# Fitting antibody loops to a Brochothrix DUF3139 protein

An arginine, long and positively charged, sits in a loop beside strands bearing aromatic, aliphatic and charged side chains. This surface belongs to the target, a DUF3139 domain-containing protein from Brochothrix.

Target sequence: MDNKIKVSVLIMLMVLSYLYFFKFHEYEAMKEINRTIVKQGLHRNDILRQTKLKKDRNRDVYYSEIIFKDDVNTVYTYFYSHSRKAVPFQISITSFNSKNKSPKHSSIYDIKKSLLNNDILY

Starting antibody Fv: VH: QVQLVQSGAEVKKPGSSVKVSCKASGGTLLGHYISWVRQAPGQGLEYLGWIFPLLDSTKYNEKFKGRVTITADKSTSTAYMELSSLRSEDTAVYYCARLYYSGLFIPTDFYWGQGTMVTVSS VL: DVVMTQSPLSLPVTLGQPASISCRSSQSLLDDDGNNLLYWFQQRPGQSPRRLIYKASNRASGVPDRFSGSGSGTDFTLKISRVEAEDVGVYYCMQIVQNPYTFGQGTKLEIK

Predicted starting complex, target first:
Amino acid sequence: MDNKIKVSVLIMLMVLSYLYFFKFHEYEAMKEINRTIVKQGLHRNDILRQTKLKKDRNRDVYYSEIIFKDDVNTVYTYFYSHSRKAVPFQISITSFNSKNKSPKHSSIYDIKKSLLNNDILY
Amino acid sequence: QVQLVQSGAEVKKPGSSVKVSCKASGGTLLGHYISWVRQAPGQGLEYLGWIFPLLDSTKYNEKFKGRVTITADKSTSTAYMELSSLRSEDTAVYYCARLYYSGLFIPTDFYWGQGTMVTVSS
Amino acid sequence: DVVMTQSPLSLPVTLGQPASISCRSSQSLLDDDGNNLLYWFQQRPGQSPRRLIYKASNRASGVPDRFSGSGSGTDFTLKISRVEAEDVGVYYCMQIVQNPYTFGQGTKLEIK
């Protein structure tokens, strides 16, 4: 095999491997956000709207904004980040209600505290 | 209405440190960036850094590397900025500002504190 | 660092006349979603800055409709259709596309 061909194939494999790792992290983030929604007692059928997964340009964190059918004036933002200390990842949830009412699922916000107890992976 | 209330004015000697507080009332620090900006007398605005308290994530202007530390206490809805090794050119009004981190569904908004005058003189 | 250049730096205006402030960045302020991460703030004498325009063209809550923002990429404009006495102050543009976030030098709007 020509040495130029061998080098080109090796470079292509390295580029494909790099792209695969980035797609894997995106997939894991969305998977874990969806699992967190289920652990909160909600289902995909309860989602009215959800954004595509986005990555913060300044941090290594992914997020998605979700509106649930039973709480249409509240936007829930799910953040996924990799944690090296207590768990392999961290899910954090914030909410914004356009009518200044308490979010219907406000207790969900405190689930992050129990990720360190090895009982709940949020 | 969200209000950011900052600690009072300070007079400091060169070589010392200052720690300015910024308390959110009528809202929360969670889901928001808290940014710190300063303005020397008769001058424009200069950015120092931000904290995202929900994820305990920080980013600094490298101009201030090693001298600025930004922290937050989520339980009291208070952010802090500490500037060490003070020089006379650090004399300025220091502002905190809240920027909601938003994608598609939540409008971006930006609120400023009232400012804290820090005077550095021998 | 992204350099933000405002012009003019001093803007005397007759009451009721339009005003226009330019802001130019040393690099594009577009994010991956096509948003221009450019903000306008107003600072009245003796006050902290207040929000005017976010993402280049969107008025913040409580901002009069005589204020408008336009532009994309590297060139941005803040316009006041009819200047009122309460509009006196310094106007700043700010970018949040890249750390450190940076401001223009400010444009001081005064009534002739």
């Amino acid at each position: 095999m020509d040495n130029k061909i061998k080098v080109s194939v090796l470079i292509m494999l390295m580029v494909l491997s790099y792209l695969y790792f980035f797609k894997f992290h995106e997939y894991e983030a969305m998977k874990e956000i969806n699992r967190t929604i289920v652990k909160q007692g909600l289902h995909r059928n309860d989602i009215l709207r959800q954004t595509k997964l986005k990555k913060d340009r300044n941090r290594d964190v992914y997020y998605s904004e979700i509106i649930f059918k039973d709480d249409v004036n509240t936007v829930y933002t799910y953040f996924y980040s990799h944690s090296r200390k207590a768990v392999p990842f961290q899910i954090s949830i914030t909410s914004f209600n356009s009518k200044n009412k308490s979010p219907k699922h406000s207790s969900i916000y405190d689930i992050k505290k129990s990720l360190l107890n090895n009982d709940i992976l949020y | 209405q969200v209000q950011l209330v900052q600690s009072g004015a300070e007079v400091k000697k060169p070589g010392s440190s200052v720690k300015v507080s910024c308390k959110a009332s009528g809202g929360t620090l969670l889901g928001h960036y808290i940014s710190w900006v300063r303005q020397a007398p008769g001058q424009g605005l200069e950015y120092l850094g931000w904290i995202f308290p929900l994820l305990d994530s920080t980013k600094y202007n490298e101009k201030f590397k090693g001298r600025v530390t930004i922290t937050a206490d989520k339980s009291t809805s208070t952010a802090y900025m500490e500037l060490s090794s003070l020089r006379s050119e650090d004399t300025a009004v220091y502002y905190c500002a809240r920027l909601y981190y938003s994608g598609l569904f939540i409008p971006t908004d930006f609120y400023w504190g009232q400012g804290t005058m820090v005077t550095v003189s021998s | 660092d992204v350099v933000m250049t405002q012009s003019p730096l001093s803007l005397p205006v007759t009451l009721g006349q339009p005003a226009s402030i330019s802001c130019r960045s040393s690099q594009s302020l577009l994010d991956d979603d096509g948003n221009n991460l450019l903000y306008w703030f107003q600072q009245r004498p003796g006050q902290s800055p207040r929000r005017l325009i976010y993402k280049a063209s969107n008025r913040a809550s409580g901002v009069p409709d005589r204020f408008s923002g336009s532009g994309s990429g590297t060139d941005f404009t803040l316009k006041i259709s009819r200047v009122e006495a309460e509009d006196v102050g310094v106007y700043y543009c700010m970018q949040i596309v890249q750390n450190p976030y940076t401001f223009g030098q400010g444009t001081k709007l005064e009534i002739k």

Every structure here is modelled, and every verdict on binding is a prediction drawn from those models, not a measurement. Numbering runs sequentially along each chain. Each trial alters the current lead, initially the starting design.

## The heavy-chain and light-chain binding loops

If only improvements are worth keeping, do heavy-chain Y to E at position 100 and light-chain Y to A at position 101 qualify together? They don't; predicted binding goes down. Two aromatic rings disappear, but neither design can be placed reliably on the target, so no contact explains the drop.

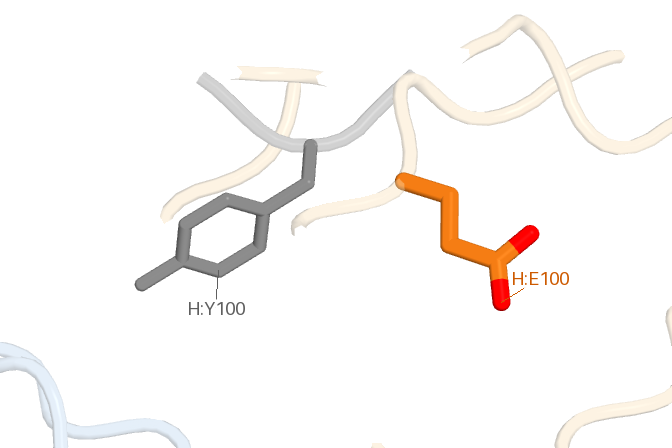
Heavy-chain Y to E at position 100, with the old side chain gray and the new one orange; target residues, blue in close-ups, are too distant to appear. Throughout, dashed lines are the polar contacts of just the one model drawn; the text follows the consensus of the predictions, so the two can differ.

Is heavy-chain F to I at position 52 bad news for binding? Yes, the prediction worsens. A branched side chain replaces a flat ring in CDR-H2, with the binding arrangement uncertain before and after.

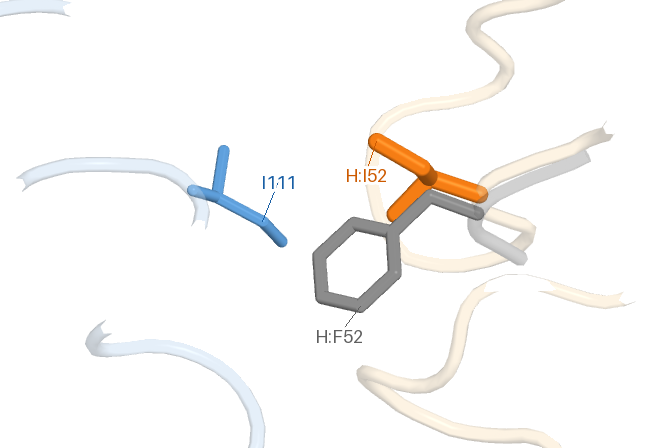
Heavy-chain F to I at position 52, with target I111.

Do heavy-chain F to Q at position 52 and K to W at position 59, with light-chain L to W at position 30 and D to Y at position 31, favour binding or disfavour it? They are predicted to disfavour it. The added aromatics produce no dependable docking, and no single substitution can be blamed.

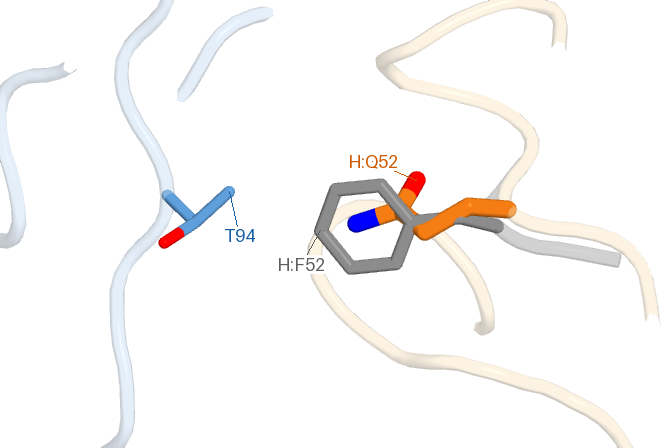
Heavy-chain F to Q at position 52, with target T94.

Does heavy-chain I to V at position 106 qualify as an improvement? It doesn't; predicted binding is about flat. This CDR-H3 side chain loses one carbon, and the antibody's placement stays unresolved.

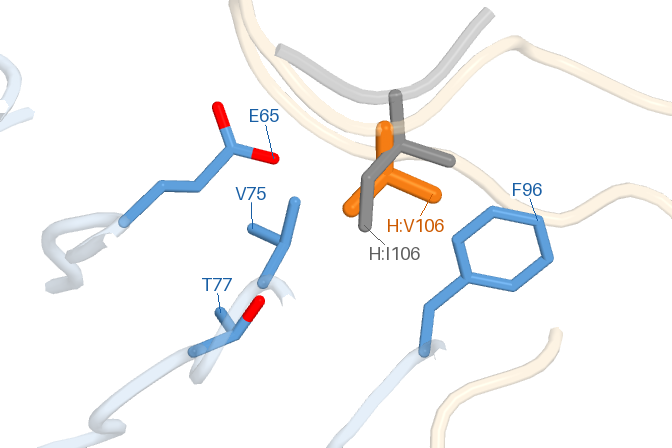
Heavy-chain I to V at position 106, with target E65, V75, T77 and F96.

Is it bad news to combine heavy-chain F to I at position 52, L to F at position 55, Y to M at position 101 and I to D at position 106? Yes, modelled binding weakens. The set repeats the isoleucine that loses on its own, but there are no trustworthy contacts from which to judge the other substitutions.

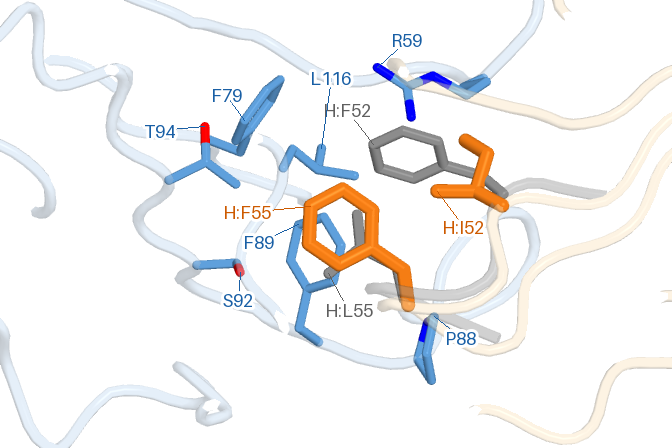
Heavy-chain L to F at position 55 and F to I at position 52, with target residues including R59, F79 and F89.

Does heavy-chain G to P at position 103 favour binding or disfavour it? It disfavours it, by prediction. Proline may restrict CDR-H3 unhelpfully, though neither design docks clearly enough to tell. The starting design remains the current lead.

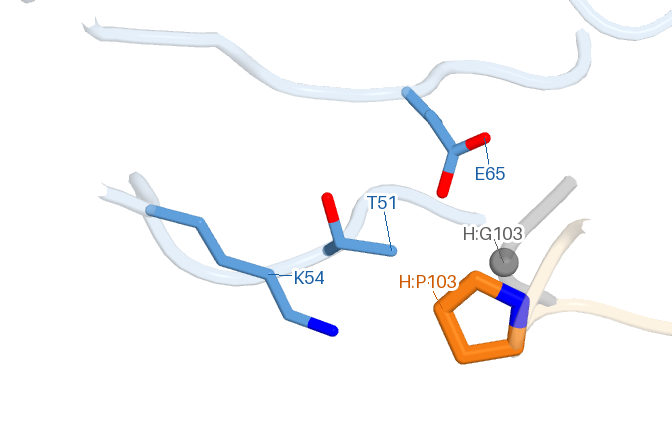
Heavy-chain G to P at position 103, with target T51, K54 and E65.

## The later stretch of CDR-H3

Does heavy-chain P to D at position 107 earn a place? It does; predicted binding goes up, and this becomes the current lead. The antibody now has a credible placement, with the aspartate just grazing target F96. So faint a contact suggests that the benefit comes from freeing the backbone of proline's constraint.

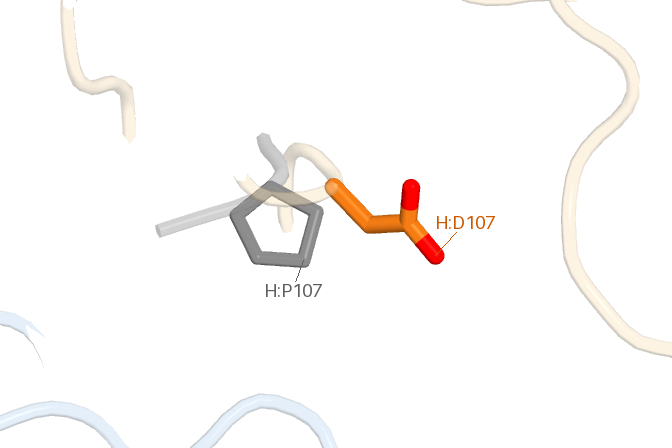
Heavy-chain P to D at position 107, with no target residue near enough to draw.

Is heavy-chain F to I at position 105 bad news? No, it is good news for predicted binding, and isoleucine is carried forward. Neither side chain holds a consistent contact with the target at this stage, so the contacts leave the gain unexplained.

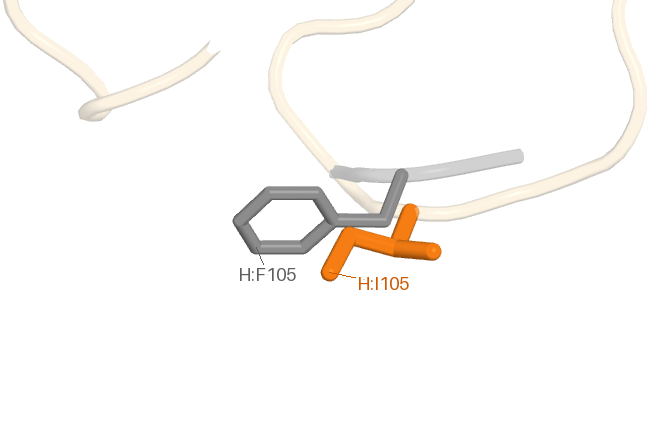
Heavy-chain F to I at position 105, with no target residue within drawing range.

## Around target R59, E65 and F79

Does heavy-chain F to Y at position 52 favour binding or disfavour it? The prediction goes against it, so phenylalanine stays. Both rings rest against target F79, but heavy-chain L104 loses its packing against target R49. The added hydroxyl may disturb the fit indirectly.

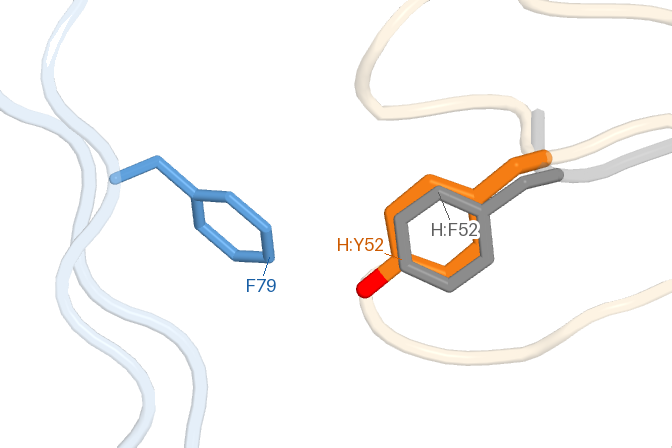
Heavy-chain F to Y at position 52, with target F79.

Does heavy-chain S to G at position 102 qualify for keeping? It doesn't; predicted binding falls sharply. Serine only brushes target E65 and V75, yet with glycine the complex can no longer be modelled reliably. Extra flexibility may cost CDR-H3 a useful shape.

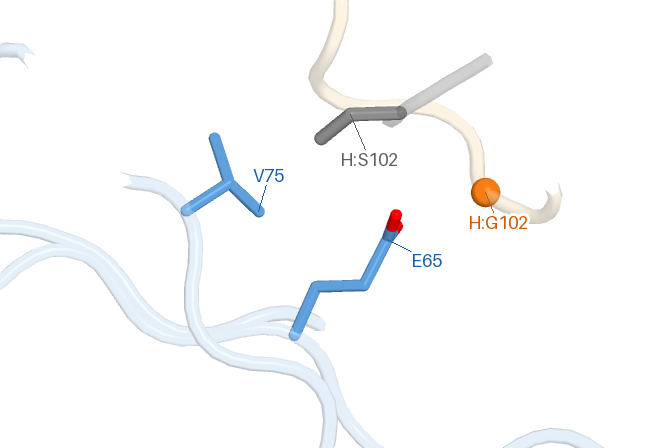
Heavy-chain S to G at position 102, with target E65 and V75.

Is heavy-chain D to Q at position 56 bad news? It is neither good nor bad in the prediction, and the current lead stands. Neutral glutamine gives up aspartate's salt bridge to target R59 but preserves the backbone hydrogen bond to it. The negative charge here appears dispensable.

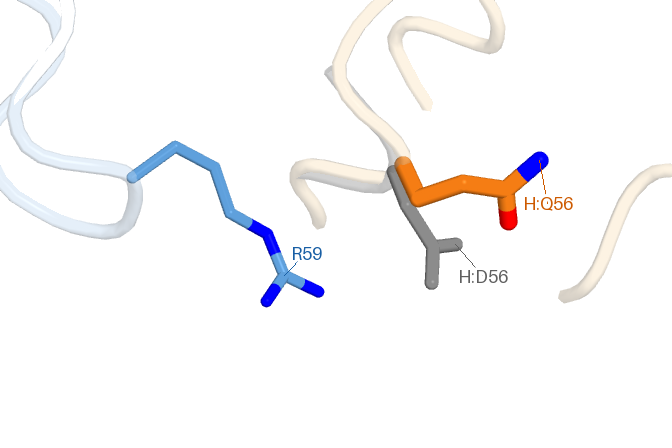
Heavy-chain D to Q at position 56, with target R59.

Do heavy-chain F to Y at position 52, L to F at position 55, L to R at position 99 and T to V at position 108 favour binding or disfavour it? Together they favour predicted binding, and all four enter the current lead.

Heavy-chain Y52 retains the contact with target F79 and also leans on R59. Heavy-chain F55, like the leucine before it, meets target R59, V61 and F79. It gains target V87 and S92 while giving up D56, F89 and a backbone hydrogen bond to R59. Heavy-chain positions 99 and 108 make no lasting target contact in either design. Aromatic rings plausibly suit this patch, since they can lie against both hydrophobic groups and arginine's flat end. Still, no substitution can take sole credit, and the tyrosine loses when tried alone.

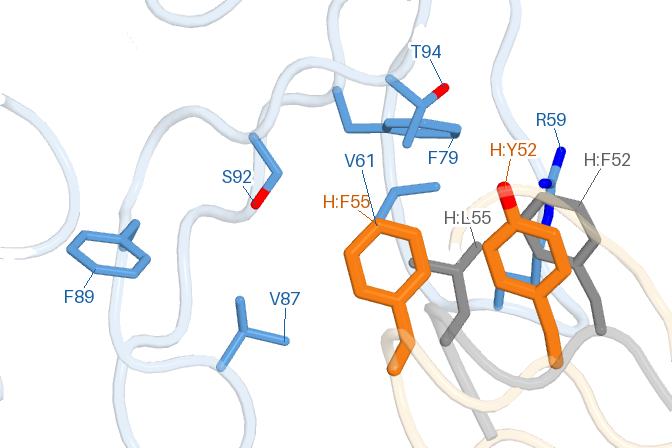
Heavy-chain L to F at position 55 and F to Y at position 52, with target residues including R59, V61, F79, V87 and S92.

## CDR-H1 and its neighbouring loops

Does heavy-chain L to I at position 30 make the cut? It doesn't; computed binding hardly moves. Leucine has no persistent target contact in this comparison, while isoleucine skims target T94, and heavy-chain F55 picks up target A86. These additions seem to count for little.

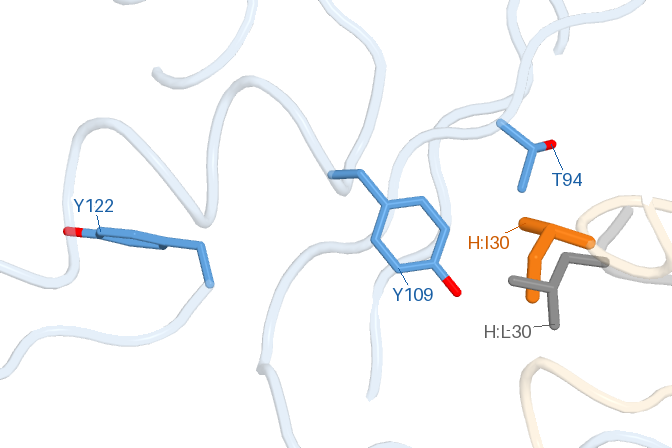
Heavy-chain L to I at position 30, with target T94, Y109 and Y122.

Are heavy-chain H to Y at position 32 and G to A at position 103 bad news? No, predicted binding improves, and both are kept. Tyrosine settles against target F96, which histidine only grazes. Alanine preserves glycine's backbone hydrogen bond to target E65. Better ring packing or a steadier loop could be responsible, and the trial cannot separate them.

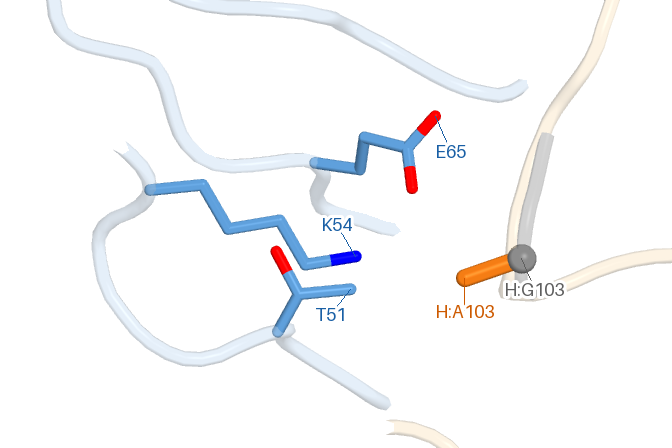
Heavy-chain G to A at position 103, with target T51, K54 and E65.

Do heavy-chain Y to E at position 33, S to T at position 57, Y to A at position 100 and Y to H at position 101 favour binding or disfavour it? They strongly disfavour modelled binding and are dropped. Glutamate loses tyrosine's hydrogen bond and packing with target R59 and, despite its complementary charge, finds no stable partner. Threonine hydrogen-bonds to that arginine where serine packs against it. Alanine still meets target F96, and histidine adds a faint touch there while keeping one with target E65.

The antibody also shifts. Heavy-chain L54 and S102 gain packing with target F79 and F96 respectively, while heavy-chain W50, Y52 and F55 lose it with target N58, R59 and S92. A disrupted fit around the arginine is a plausible cause.

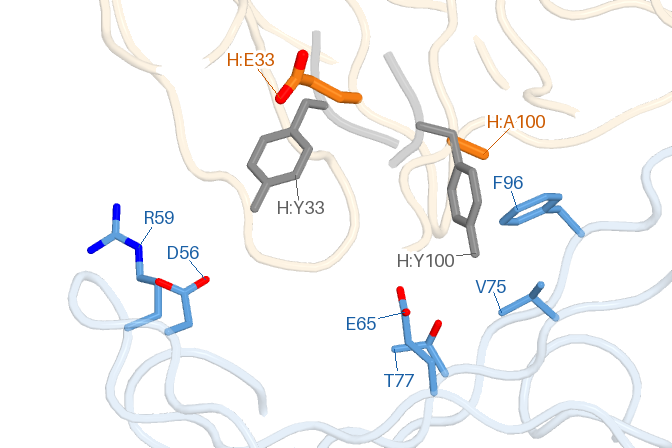
Heavy-chain Y to A at position 100 and Y to E at position 33, with target residues including R59, E65 and F96.

Do heavy-chain Y to T at position 100, Y to T at position 101, S to R at position 102 and I to F at position 105 qualify together? They don't; predicted binding drops steeply, and no dependable placement remains. In the current lead, heavy-chain Y100 lies against target F96, and heavy-chain Y101 brushes target E65. Heavy-chain S102 hydrogen-bonds to target E65 and contacts V75, while heavy-chain I105 now nestles against target V75 and F96. Removing rings while enlarging their neighbours may spoil this fit, though individual effects are unknown.

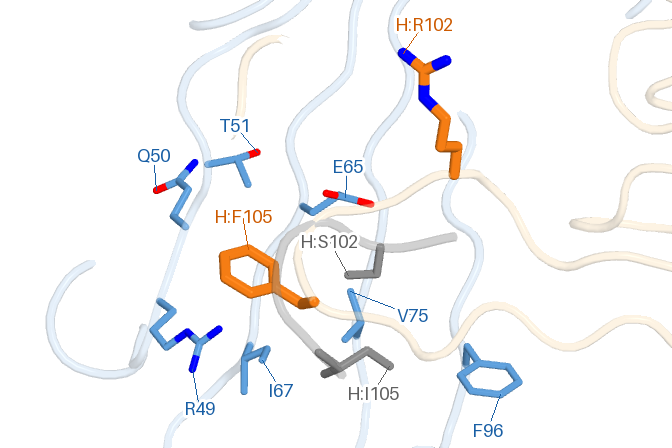
Heavy-chain I to F at position 105 and S to R at position 102, with target residues including E65, V75 and F96.

## The whole interface

The best design overall is: VH: QVQLVQSGAEVKKPGSSVKVSCKASGGTLLGYYISWVRQAPGQGLEYLGWIYPLFDSTKYNEKFKGRVTITADKSTSTAYMELSSLRSEDTAVYYCARRYYSALIIDVDFYWGQGTMVTVSS VL: DVVMTQSPLSLPVTLGQPASISCRSSQSLLDDDGNNLLYWFQQRPGQSPRRLIYKASNRASGVPDRFSGSGSGTDFTLKISRVEAEDVGVYYCMQIVQNPYTFGQGTKLEIK

It carries heavy-chain Y32, Y52, F55, R99, A103, I105, D107 and V108, with the light chain unchanged. It is predicted to bind far better than the start, with moderate confidence in the modelled interface.

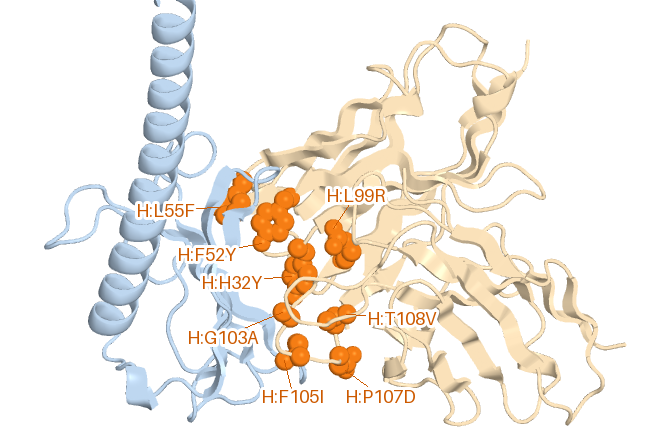
The final complex, with the target pale blue, the binder pale orange and side chains that differ from the start as orange spheres.

The predictions favour an interface carried mainly by the heavy chain. Around target R59 they favour aromatics: heavy-chain Y33, together with Y52 and F55 in their successful combination, the last extending to target V61, F79 and V87. Target F96 is met by rings at heavy-chain positions 32 and 100 and a branched hydrophobic side chain at 105.

Beside target E65, they favour small heavy-chain residues that hydrogen-bond, S102 and, through a backbone bond, A103. Next to these, hydrophobic heavy-chain L104 spans target R49, T51 and E65 to I67. Elsewhere, heavy-chain L30 and L54 cover target Y109, and light-chain D33 forms a salt bridge with target K54.

In the heavy chain, the predictions argue against proline at 103 or 107, glycine at 102, and combinations that strip tyrosines from 33, 100 and 101.